Designing a minibinder against a DUF86 domain-containing protein

The site on this bacterial DUF86 domain-containing protein posed a mixed chemical problem. A binder had to cover a largely helical patch of isoleucine, valine and aromatic side chains while accommodating the charges around it, including an arginine and an aspartate that lay close together.

Target sequence: MTEKGKKYLSDILMAIDLIENFIADTTDFDLYQKDLKTQSAVERQLVIIGEALNKLKQTESDLSIQNDKQIIGFRNRLVHAYDSIDNAIVWVIVKRHLLELKKEIRELSN

Starting minibinder, 72 residues: GLGNLSEEEMEELMREAFELWVEEMKAKGFSREEIISILKEFKPPSLSPRYPSFRRVLEALIVRLERRERRQ

All structures and outcomes described here were predicted by a model, and none was measured in an experiment.

In the starting design, binder helix 1 laid Leu13, Ala17 and Leu20 across the target's Ala88, Ile89, Trp91 and Val92, while Glu9, Glu23 and Lys28 of the same helix formed salt bridges. Binder helix 3 met the target around Arg77, Ile85 and Asp86. A script chose the mutations, and each candidate was built from and compared with the running best.

1. N4D and R50D together raised predicted affinity over the starting design. In a binder loop, Asn4 had only grazed target Asn76, whereas Asp4 hydrogen-bonded to it. In helix 3, Arg50 had formed a salt bridge with target Asp86 but sat near the like charge of Arg77. Asp50 reversed this, pairing with Arg77 while lying near Asp86. Elsewhere, binder Gly3 gained a backbone hydrogen bond to target Gly73, and binder Met14 and Phe42 gained contacts, although Tyr51 lost some. Neither mutation could be credited alone, and both were carried forward.

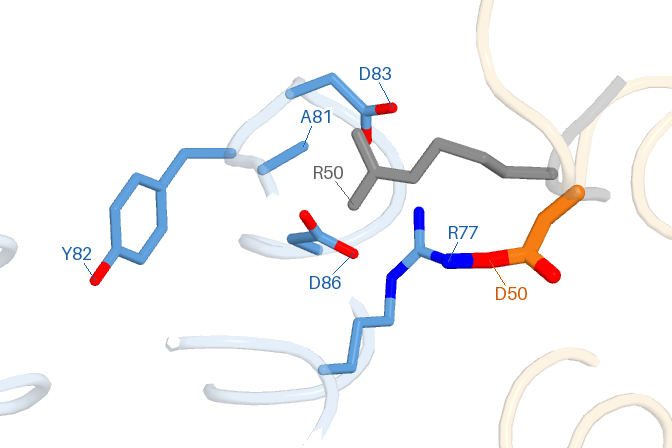
R50D beside target Arg77, Asp83 and Asp86, with the old side chain in gray, the new one in orange and target residues in blue. Dashes in these pictures mark polar contacts in a single prediction; a bond that most other predictions lack is treated as absent in the text.

2. M10F left predicted affinity about the same. Met10, in binder helix 1, had brushed target Phe74, Arg77 and Ile89, and the phenylalanine ring settled more firmly against the latter two. The closer contact brought no evident benefit, so the running best kept methionine.

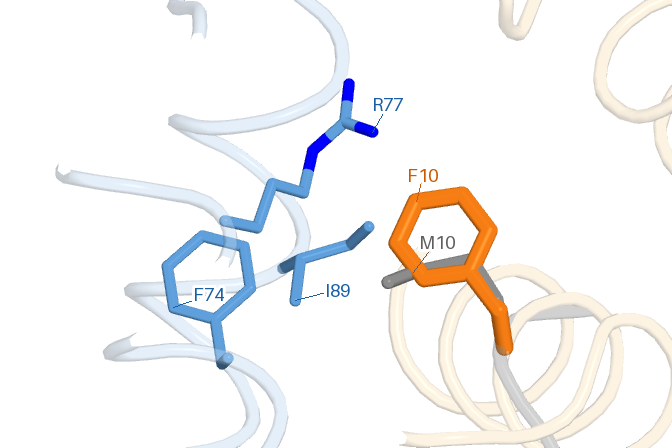
M10F with target Phe74, Arg77 and Ile89.

3. With G3T and K28A, predicted affinity fell sharply. Gly3, in a binder loop, had hydrogen-bonded to the backbone of target Gly73, and Lys28 in helix 1 had formed salt bridges with target Asp28 and Asp30. The candidate could not be placed reliably on the target, so its contacts were unknown. Threonine may have restricted the loop, and alanine could not pair with the acids, but the effects were not separated. Neither mutation was kept.

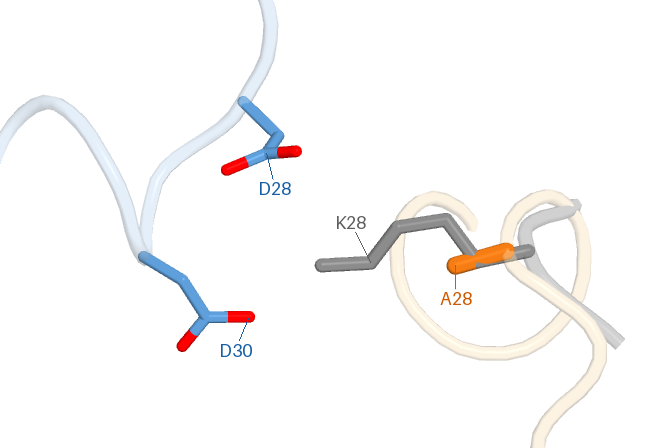
K28A near target Asp28 and Asp30, with the candidate overlaid on the earlier design's pose.

4. Predicted affinity rose with D50L. Binder Leu50 gave up the salt bridge to target Arg77 and rested against that residue and Ile85. Arginine and aspartate had each faced a like charge here, so a neutral side chain plausibly avoided both repulsions while adding nonpolar contact. Binder Phe18 also reached target Ala88, while the backbone bond from binder Gly3 disappeared. This candidate became the running best.

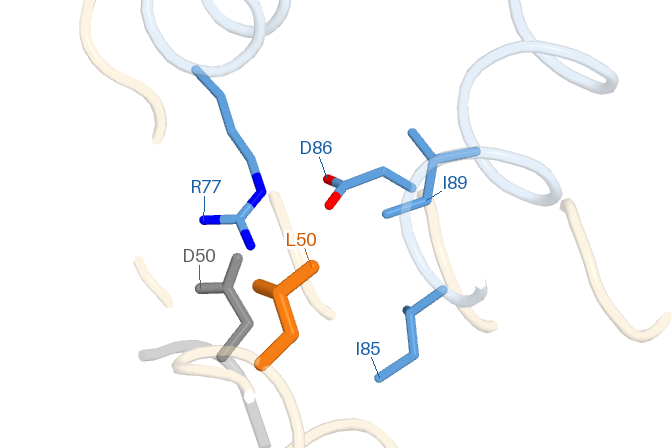
D50L among target Arg77, Ile85, Asp86 and Ile89.

5. R55M lowered predicted affinity. Neither arginine nor methionine at this position in binder helix 3 touched the target consistently, so direct contacts did not explain the result. Binder Met14 lost contact with target Ile85, as did Phe18 with target Ala88, suggesting an indirect shift. Arg55 stayed.

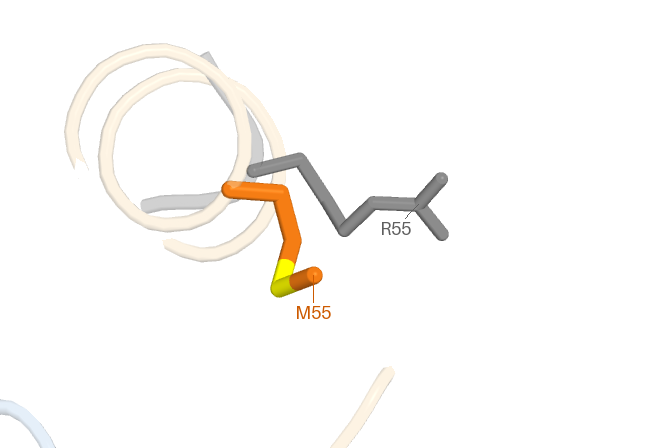
R55M, with no target residue near enough to be drawn.

6. F42L caused a large fall in predicted affinity. From a binder loop, Phe42 had leaned against target Phe29 and Ser84, whereas leucine made no lasting contact. Nearby binder Pro44 also parted from target Ile85. The aromatic ring probably supplied reach and a broad surface that leucine could not match, and the mutation was discarded.

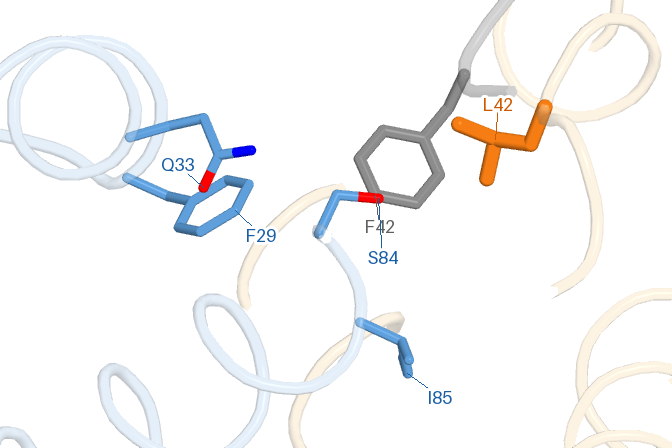
F42L with target Phe29, Gln33, Ser84 and Ile85.

7. When M10V and L20W were combined, predicted affinity fell steeply. In binder helix 1, position 10 exchanged target Phe74 for Arg77. Trp20 retained the leucine's contacts with target Val92, Lys95 and Arg96 but lost Trp91, and the salt bridge to Arg96 passed from binder Glu23 to Glu16. The bulky indole may have fitted poorly, or the branched valine may have unsettled the helix. Neither was tested alone or retained.

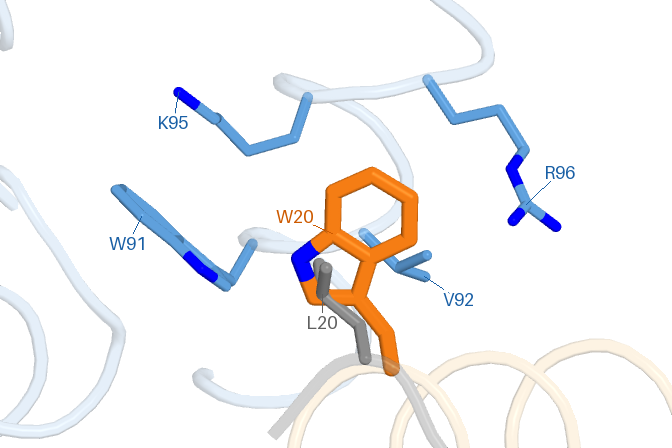
L20W beside target Trp91, Val92, Lys95 and Arg96.

8. The pair E7D and M14F brought predicted affinity down. Both lay in binder helix 1, where position 7 had no stable target contact before or after. Phe14 touched target Ile85 and Ile89 just as methionine had, but binder Phe18, Phe42 and Ser48 lost their respective contacts with target Ala88, Ser84 and Asp83. A rigid ring may have displaced its neighbors. The running best was unchanged.

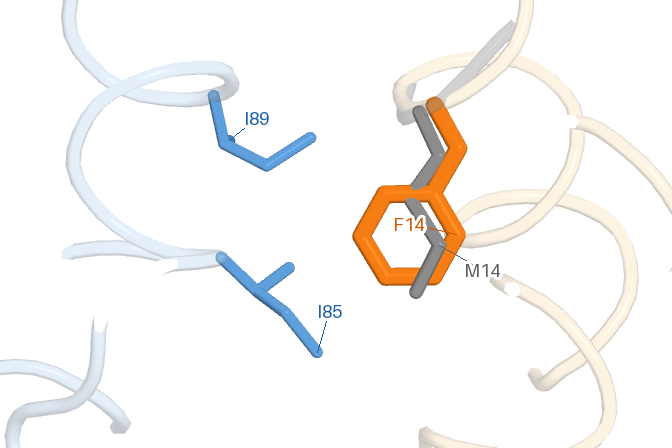
M14F with target Ile85 and Ile89.

9. E7D alone made no appreciable difference to predicted affinity. Neither acid at binder position 7 engaged the target steadily, and the charge was preserved. This pointed to M14F as the likelier cause of the fall in candidate 8. Glu7 remained.

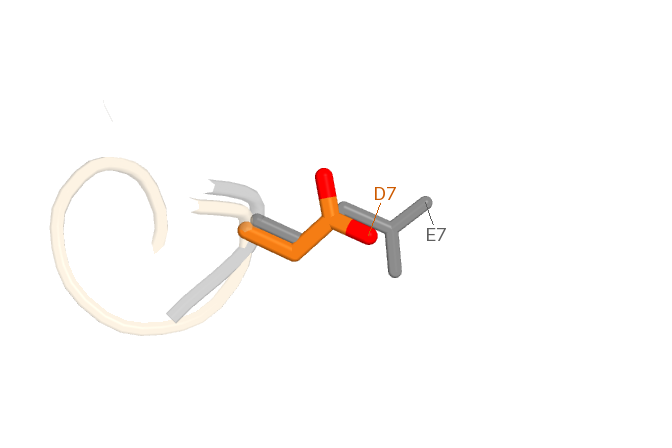
E7D, with no target residue within drawing distance.

10. Predicted affinity fell with E16D and M25Q, both in binder helix 1. Asp16 preserved the hydrogen bond to target His97 and added contact with Val92. Gln25 skimmed target Asp30, where methionine had made no regular contact. Meanwhile, binder Met14, Phe18 and Trp21 lost packing against target Ile85, Ala88 and Asp30, respectively. This comparison could not divide the effect between the mutations, and both were dropped.

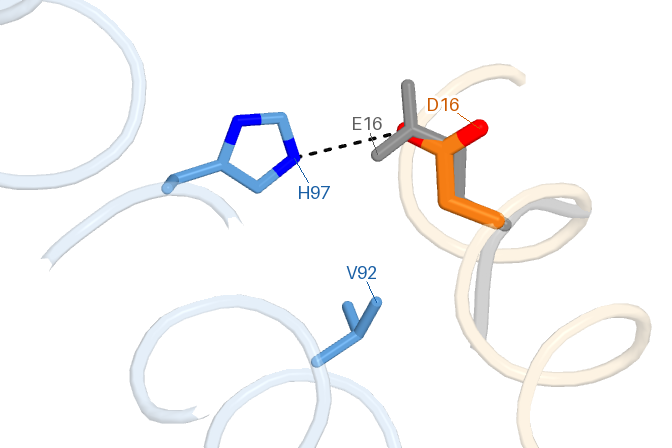
E16D beside target Val92 and His97.

11. On its own, M25Q also lowered predicted affinity. Binder Gln25 again lay at the edge of target Asp30, and the contacts from binder Met14 to target Ile85 and from Phe18 to target Ala88 again vanished. Methionine may have supported the binder's own packing in a way that polar glutamine could not. M25Q was set aside, and it could account for candidate 10 without any contribution from E16D.

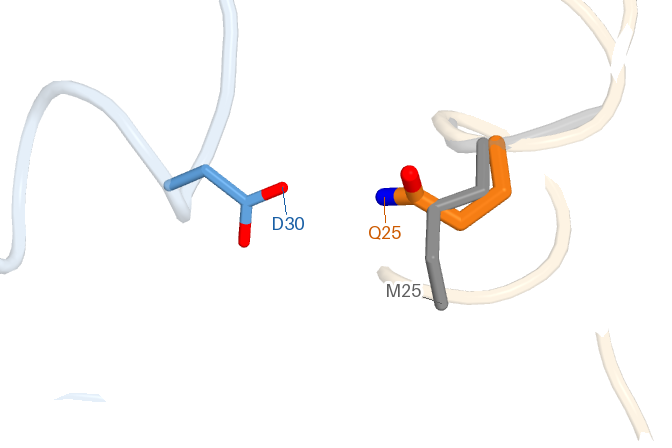
M25Q near target Asp30.

12. M14F with W21Y sent predicted affinity far below that of the running best. In binder helix 1, Phe14 still met target Ile85 and Ile89, while Tyr21 kept the tryptophan's contacts with target Phe29 and Asp30, including the hydrogen bond. The losses appeared elsewhere, at binder Met10, Leu13 and Phe18. The fall exceeded that of candidate 8, hinting that the smaller ring at position 21 added a cost, though W21Y was not isolated. Neither was adopted.

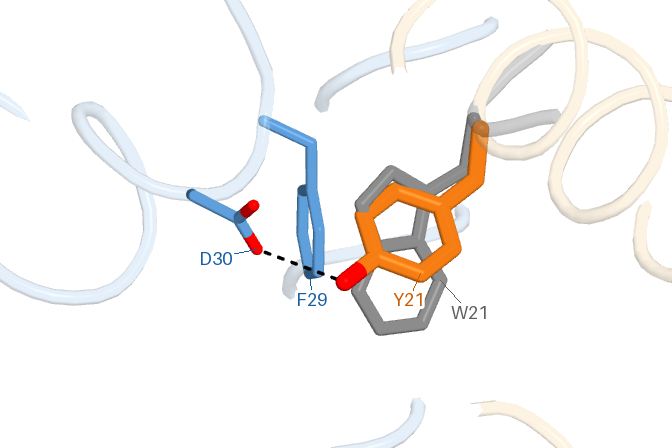
W21Y with target Phe29 and Asp30.

13. M10F, now made in a binder carrying Leu50, lowered predicted affinity. Met10 had contacted target Phe74, whereas the ring lay against Arg77 and Ile89, and binder Phe18, Trp21 and Pro45 lost contacts. The same mutation had been neutral alongside Asp50, so its effect apparently depended on its surroundings, perhaps because Leu50 also leaned on target Arg77. Met10 was retained.

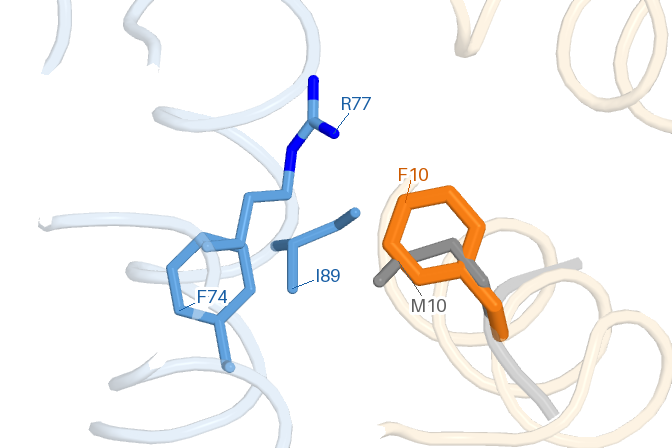
M10F among target Phe74, Arg77 and Ile89.

14. A steep fall in predicted affinity followed P49N. Pro49, in the binder loop before helix 3, had made only glancing contact with target Arg77 and Asp83, and asparagine made none that persisted. Binder Gly3 regained its backbone bond, but Leu13, Phe18 and Trp21 lost contacts. Proline's constrained backbone may have held the loop in a useful shape, and the running best kept it.

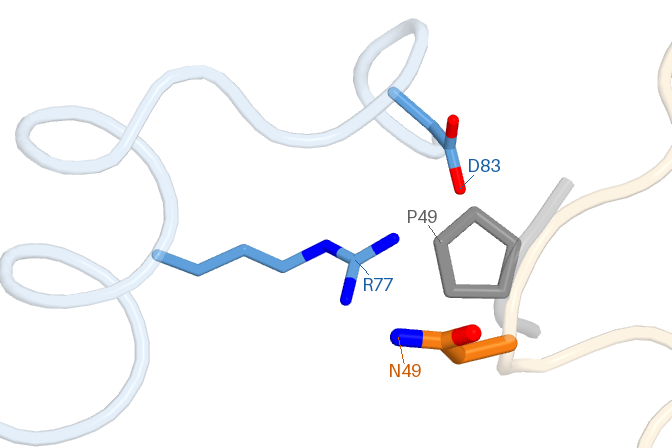
P49N near target Arg77 and Asp83.

15. Combining M10F and F42L lowered predicted affinity greatly. This time binder Phe10 kept target Phe74 and added Ile89, but Leu42 again lost the loop's hold on target Phe29 and Ser84. Each mutation had already been unfavorable alone in this background, and the size of the fall resembled that of F42L. Both were rejected.

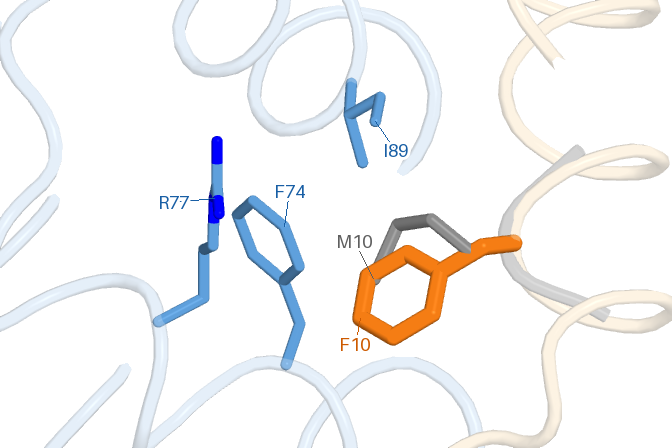
M10F beside target Phe74, Arg77 and Ile89.

16. With E9D, predicted affinity held roughly level. The shorter acid in binder helix 1 kept the salt bridge to target Lys69 while giving up the glutamate's packing against it, suggesting that charge mattered more than length. The mutation was not carried forward.

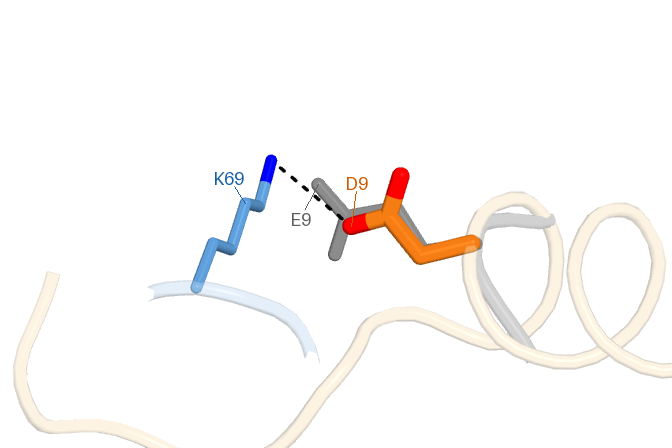
E9D with target Lys69.

The best design overall was candidate 4, which differed from the start by N4D and R50L. Its predicted affinity was far above the starting design's, and its interface was modelled with confidence.

Final sequence: GLGDLSEEEMEELMREAFELWVEEMKAKGFSREEIISILKEFKPPSLSPLYPSFRRVLEALIVRLERRERRQ

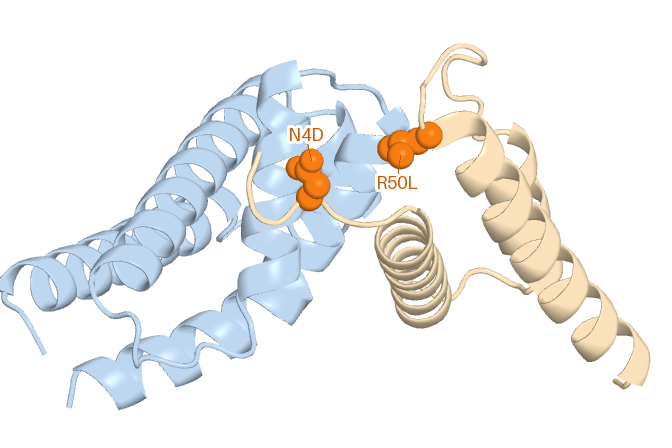
The final complex, with the target in pale blue, the binder in pale orange and the side chains changed from the start as orange spheres.

Taken together, the predictions favored a nonpolar face on binder helix 1, with flexible Met10 against target Phe74, Met14 against target Ile85 and Ile89, and Leu13, Ala17 and Leu20 covering the adjoining patch. They favored large aromatics, binder Trp21 and Phe42, around target Phe29. At binder position 50, beside the target's opposed Arg77 and Asp86, leucine fared better than either charged residue tried.

Around this core, the favored binder placed an acid of either length at position 9 against target Lys69, Asp4 against target Asn76, and Lys28 against target Asp28 and Asp30, although the last two pairings were never tested in isolation. The predictions argued against adding aromatic bulk at binder positions 10 and 14, and less certainly at 20, and against shortening Phe42. They also favored keeping binder Met25, Pro49 and Arg55, whose replacement lowered predicted affinity even though they had little or no contact with the target.